The starting design is a 76-residue helical minibinder, modelled against an ArsR/SmtB family transcription factor from Maritalea.

Target: MTYETVYNANDKMWAALGDPTRRAIFEIVSDRHRGVQEIADVLPVTRPAVSQHLKLLDEAGLVQAHKVGRQRIYSANPKALKDLRDWLDQYWTDAMHNFAQAADKDEEKQND

Starting design: SIENDSPAQRRMRERLVEAGEILMLLIEALLKEVGKEEAMEKYEAAKAKAEAAKGNPPEFRAILKEIVRILDEAEQ

Co-folded model of the target and the binder:
């Protein structure tokens, strides 16, 4: 119930950022608008893999794509990030409490 | 006792740290949109404290709350 709720529930954005490579891509895109090739130039991933990661981030609402000429340019989606932050304000407090309780519960065998 | 992490405690700490890293990444993105240098400086200092506190869940959590407050203030 506790931390499973944190990771299981309706949290597409959270799940999308569970992959370290996708987090690195999101960080690059958050800093400045980027095309697929620009991201592939700085990370040890292929251009098709970058495109796939960006598609997943887009489906999760974390980034948005715009066509500029023949390129797709990606940027962070600030509205979705604000919506996620508002949800996390409530959930984060509960999640941290629940993580502490679950850890204490598992370790009550040895802790005061 | 907190002397040595059990496998369960280690897993829980790792999950807290991962959640905190994701939260910081999102807040950093929002602070870049706000564009206030003072807020970013405060965030960077708090982030450094959070990195140092990863082995101490209550302290790590408290610093993450501080980071959220930095964003809230920057958005006012």
């Amino acid at each position: 119930m506790t931390y499973e709720t944190v990771y299981n529930a309706n949290d597409k954005m959270w799940a999308a950022l569970g992959d370290p490579t996708r987090r690195a891509i999101f960080e690059i895109v958050s800093d400045r608008h980027r095309g697929v090739q620009e991201i592939a130039d700085v990370l040890p991933v292929t251009r098709p893999a970058v495109s796939q990661h960006l598609k997943l981030l887009d489906e999760a609402g974390l980034v948005q794509a715009h066509k500029v000429g023949r390129q797709r340019i990606y940027s962070a989606n600030p509205k979705a990030l604000k919506d996620l932050r508002d949800w996390l304000d409530q959930y984060w407090t509960d999640a941290m409490h629940n993580f502490a309780q679950a850890a204490d519960k598992d370790e009550e065998k040895q802790n005061d | 006792s907190i002397e040595n992490d059990s496998p369960a405690q280690r897993r829980m700490r790792e999950r807290l740290v991962e959640a905190g890293e994701i939260l910081m990444l999102l807040i950093e993105a929002l602070l870049k949109e706000v564009g206030k240098e003072e807020a970013m400086e405060k965030y960077e200092a708090a982030k450094a404290k959070a990195e140092a506190a990863k082995g101490n869940p209550p302290e790590f959590r408290a610093i993450l709350k501080e980071i959220v407050r930095i964003l809230d203030e920057a958005e006012q």

The binder lays its first helix across a mostly helical surface. Its Leu16 rests on the target's Trp92, Ala19 and Ile22 on Trp14, Leu25 on Arg23, Phe26 and Glu27, and Leu26 and Leu30 on Leu81. From helix 3, Leu64 also meets Trp92. The binder's Glu18, Lys32 and Asp72 form salt bridges with the target's Arg23, Asp31 and Arg85, respectively.

All structures and binding effects here are computed, not measured. Each variant is compared with the parent sequence, the best design up to that point.

## Variant 1: R15K/E44K

R15K/E44K ranks level with the parent sequence. The pose shifts, but neither position, in helix 1 or helix 2, holds a steady target contact before or after.

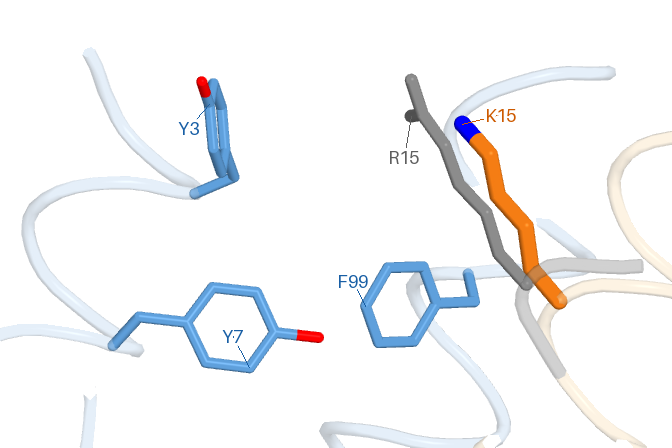
R15K near the target's Tyr3, Tyr7 and Phe99, with the old side chain gray, the new one orange and target residues blue. Here and below, any dashes link polar atoms that lie close in one sampled model; some don't hold up in repeat predictions, and the text doesn't count them.

## Variant 2: L25D/R61K

L25D/R61K is predicted to bind worse, and no reliable pose emerges. Leu25 had covered the target's Phe26 beside Glu27, probably a poor place for a negative charge. Arg61 in helix 3 had only grazed the target's Thr93, but the two effects cannot be separated.

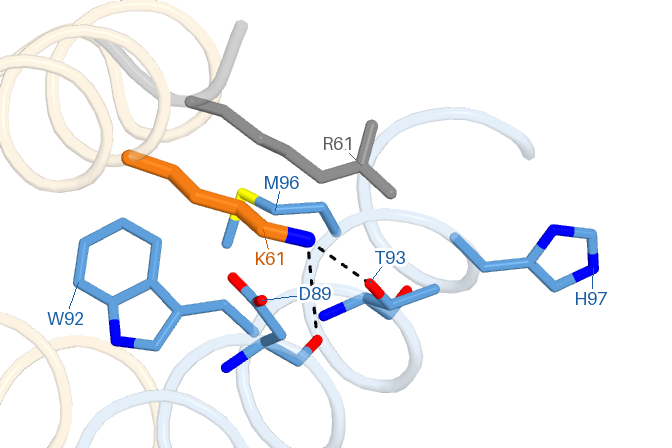
R61K beside the target's Asp89, Trp92, Thr93 and Met96.

## Variant 3: S6N/A19S

With S6N/A19S, predicted binding is about unchanged. Position 6, in a loop, loses only a faint contact with the target's Gln110. Position 19 trades the target's Trp14 for Trp87, so either small side chain seems to fit.

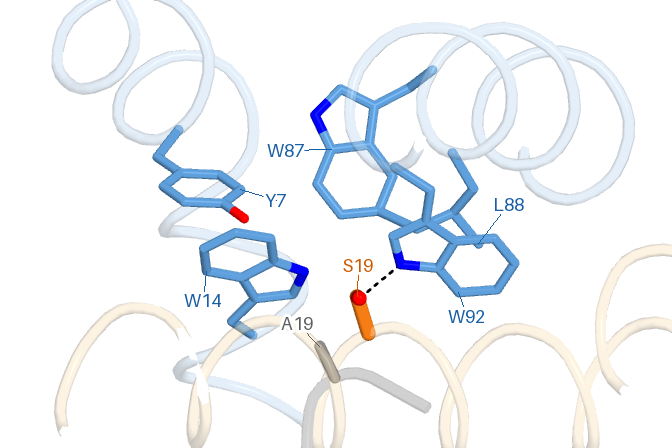
A19S with the target's Trp14, Trp87, Leu88 and Trp92.

## Variant 4: L16M

L16M ranks about the same. Leucine touched the target's Trp92, while flexible methionine also reaches Tyr91, Ala95, Met96 and Phe99, and the binder's Pro57 gains Trp92. However, Ile22 leaves the target's Trp14 and Leu26 leaves Leu81, which may cancel the benefit.

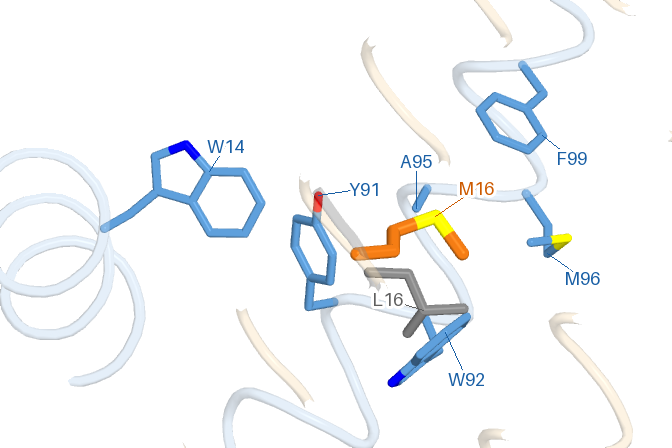
L16M among the target's Tyr91, Trp92, Met96 and Phe99, with the old binder overlaid on the new pose.

## Variant 5: A8R

A8R makes no real difference to predicted binding. Early in helix 1, alanine brushes the target's Glu107 and arginine merely brushes Gln110, forming no salt bridge with the acidic residues nearby.

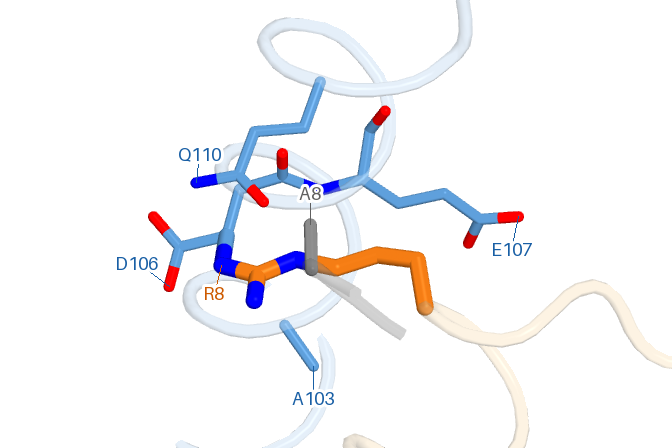
A8R near the target's Asp106, Glu107 and Gln110.

## Variant 6: S6L/Q9R

S6L/Q9R also ties with the parent sequence. Both positions give up glancing contacts with the target's Gln110, and Arg9 only skims Asp106. The pose shifts, bringing Leu25 onto the target's Leu17 but drawing Leu26 off Phe26 and Leu81. None of the edits so far is kept.

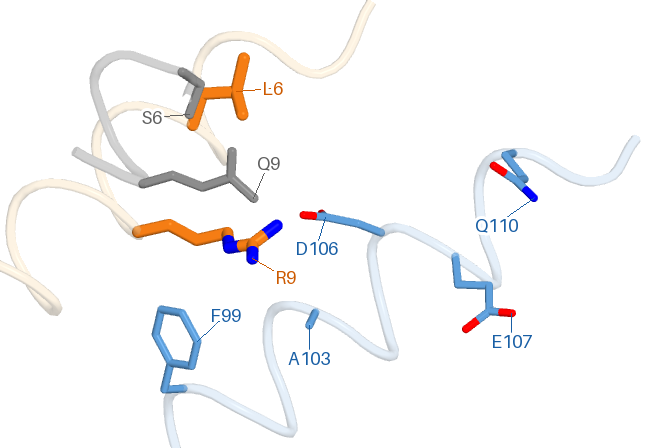
Q9R and S6L near the target's Phe99, Asp106 and Gln110.

## Variant 7: L26V

L26V is predicted to bind better. The shorter side chain keeps the target's Leu81 and Leu84 and exchanges Phe26 for Arg85. Further along helix 1, Arg13 meets the target's Phe99, Ala19 meets Tyr91, and Leu16 gains a backbone hydrogen bond with Trp92, although Asp72 in helix 3 loses its salt bridge. Valine may let the whole helix settle more snugly. The edit joins the parent sequence.

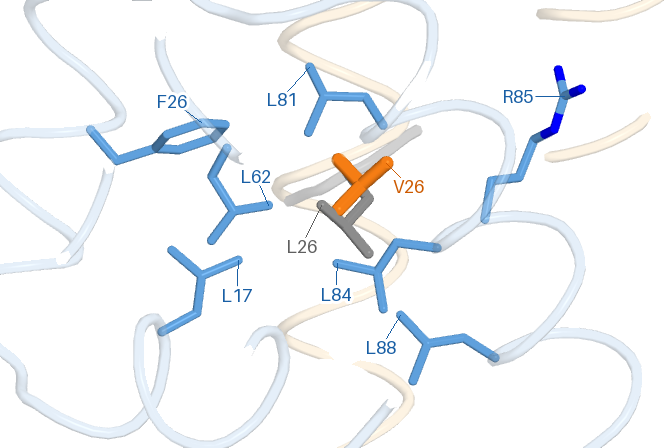
L26V among the target's Phe26, Leu81, Leu84 and Arg85.

## Variant 8: A8R/V68L

The modelled interaction gets much stronger with A8R/V68L. In helix 3, Val68 scarcely reached the target's Asp89, whereas the longer leucine lies against both Arg85 and Asp89. Position 8, previously without a steady contact, now rests on the target's Ala102, though close to the like charge of Lys105. The binder's Met12 also gains Ala102, while Leu30 loses Pro78.

Since A8R alone was neutral earlier, Leu68 is the likelier contributor, but it is never tested alone. Both edits carry forward.

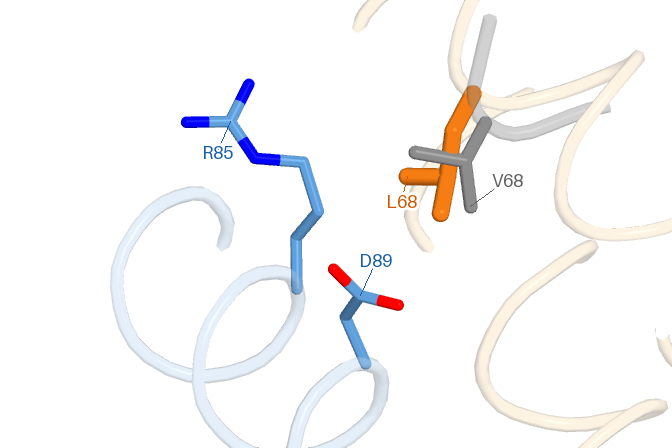
V68L beside the target's Arg85 and Asp89.

## Variant 9: R13N

R13N ranks far lower. Arg13 only grazed the target's Phe99, so losing that contact hardly explains the drop. The pose shifts, pulling Met12 off the target's Phe99 and Ala102, and Leu16 off Ala95. Asparagine suits helices poorly and may unsettle this stretch. New salt bridges from Glu21 and Asp72 to the target's Arg23 and Arg85 do not compensate.

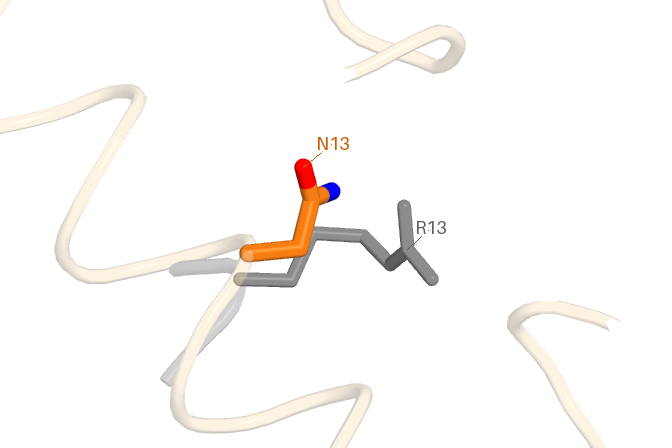
R13N, with the old binder overlaid on the new pose and no target residue near enough to draw.

## Variant 10: R8N

R8N leaves predicted binding much as it was and is not kept. Asparagine loosens the contact with the target's Ala102 but removes the positive charge near Lys105, and the binder's Glu21 pairs with Arg23. This tolerance again suggests that Leu68 supplied the earlier gain.

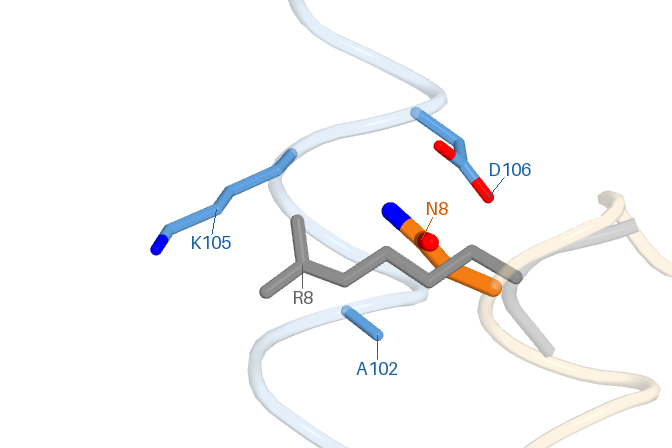
R8N near the target's Ala102, Lys105 and Asp106.

## Variant 11: V26A/L30R

V26A/L30R is predicted to bind far more weakly, with no dependable pose. Both original side chains lay on the target's Leu81 and Arg85. Alanine may be too small to fill the space, while arginine brings a positive charge toward the target's Lys82 and Arg85. Either could be responsible.

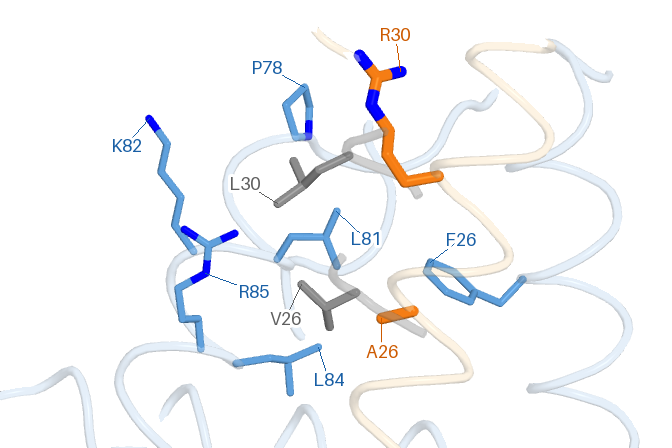
V26A and L30R by the target's Leu81, Lys82, Leu84 and Arg85.

## Variant 12: L23I

L23I is predicted to diminish binding sharply. Leucine spans the target's Arg85 and Leu88, but isoleucine keeps only Leu88. Its branch nearer the backbone may force the observed shift in the model, where Leu16 leaves the target's Trp92 and Ala95, and Ala19 leaves Tyr91. The binder's Lys65 reaches Trp92, and its Glu21 and Asp72 form salt bridges, without making up the loss.

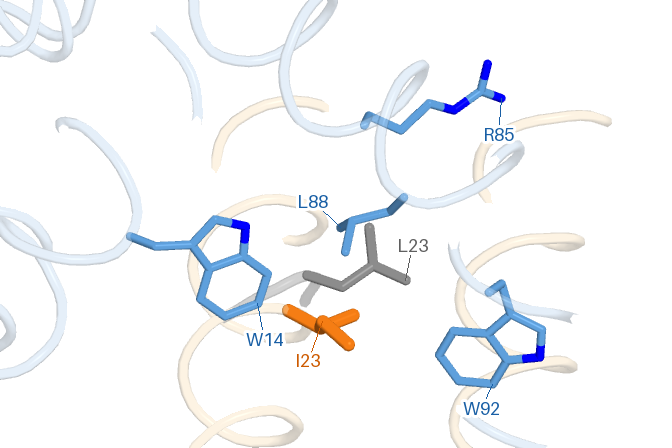
L23I with the target's Trp14, Arg85, Leu88 and Trp92.

## Variant 13: P57D/R61Q

With P57D/R61Q, the modelled interaction gets much weaker and the pose becomes uncertain. In the parent sequence, these helix 3 residues cover the target's Met96 and Trp92, respectively. Aspartate and the shorter glutamine probably shield that nonpolar patch less well, though their separate effects are unknown.

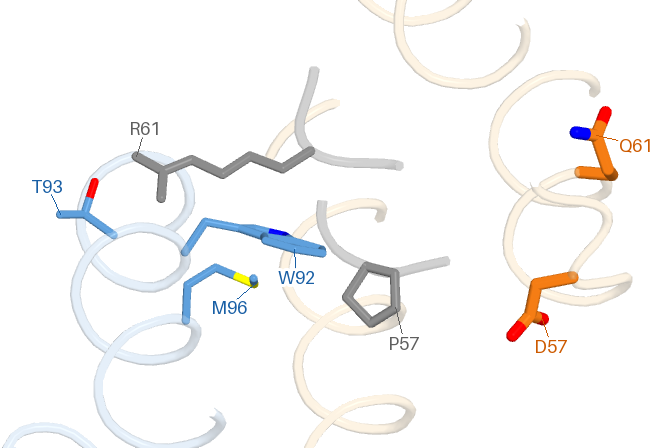
R61Q and P57D near the target's Trp92, Thr93 and Met96, with the variant overlaid on the earlier pose.

## Variant 14: L25N

L25N is predicted to bind much worse and yields no convincing pose. Leucine had nestled among the target's Leu17, Arg23, Phe26 and Glu27. Neutral asparagine fares badly, as did the variant carrying aspartate, suggesting that the site needs hydrophobic bulk and that charge is not the whole problem.

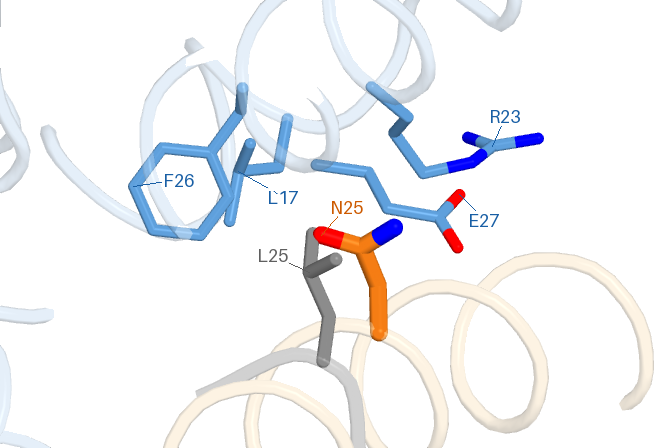
L25N among the target's Leu17, Arg23, Phe26 and Glu27.

## Variant 15: L16M

L16M, on the current parent sequence, is predicted to boost binding. Methionine retains leucine's contacts with the target's Trp92, Ala95, Met96 and Phe99, and makes a backbone hydrogen bond with Trp92. The binder's Glu18 gains Trp14, while Pro57 loses Met96.

This edit was neutral before, when it cost contacts at positions 22 and 26. The intervening edits may have seated the helix so that it fits without that penalty. Met16 is kept.

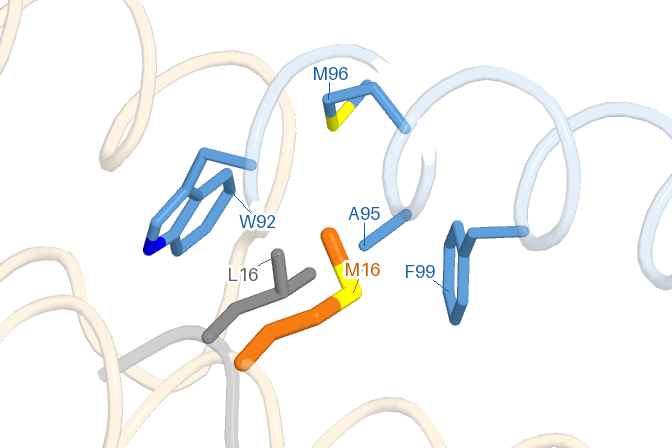
L16M against the target's Trp92, Ala95, Met96 and Phe99.

## Variant 16: E28R/E33M

E28R/E33M is predicted to bind more tightly. Glu28 had no steady contact, whereas arginine forms salt bridges with the target's Glu27 and Asp31. At the end of helix 1, methionine keeps glutamate's contact with the target's Pro78 and adds Ala76. Charge matching and nonpolar packing could each contribute, and both edits are kept.

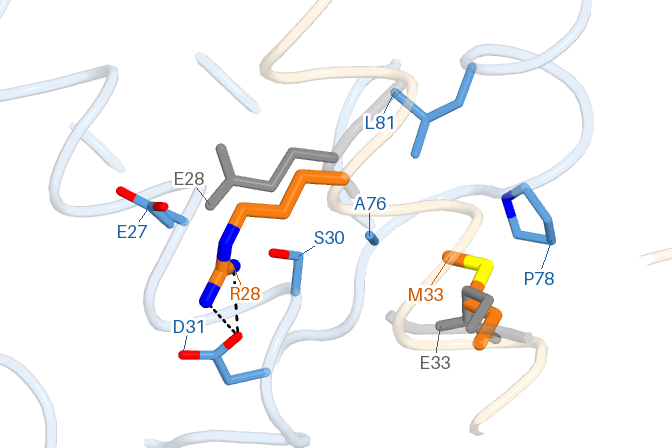
E33M and E28R with the target's Glu27, Asp31, Ala76 and Pro78.

## The resulting design

The best design carries A8R/L16M/L26V/E28R/E33M/V68L. It ranks far higher than the start, and its interface is predicted with confidence.

Final design: SIENDSPRQRRMRERMVEAGEILMLVIRALLKMVGKEEAMEKYEAAKAKAEAAKGNPPEFRAILKEILRILDEAEQ

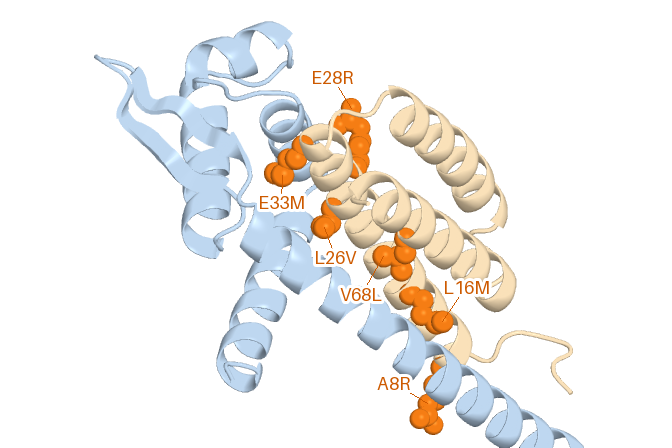
The final complex, with the target pale blue, the binder pale orange and side chains that differ from the start as orange spheres.

## What this target wants

The predictions favor a hydrophobic stripe along binder helix 1, with closely matched shapes. Leu25 covers the target's Leu17 and Phe26, Leu23 lies on Arg85 and Leu88, and compact Val26 sits with Leu30 on Leu81. Once these are seated, methionine suits position 16, against the target's Trp92, Met96 and Phe99.

Helix 3 appears to help by covering that same patch with Pro57, Arg61 and Leu64, and by laying Leu68 along the target's Arg85 and Asp89. At the rim, the favored design sets Arg28 and Lys32 against the acidic Glu27 and Asp31 region, and Met33 against Ala76 and Pro78. Binder positions 6, 8 and 44 tolerate the changes tried.

The predictions argue against a small polar residue at binder position 25, isoleucine at 23, asparagine at 13, and the pairs V26A/L30R and P57D/R61Q. They also disfavor trading hydrophobic packing for extra salt bridges.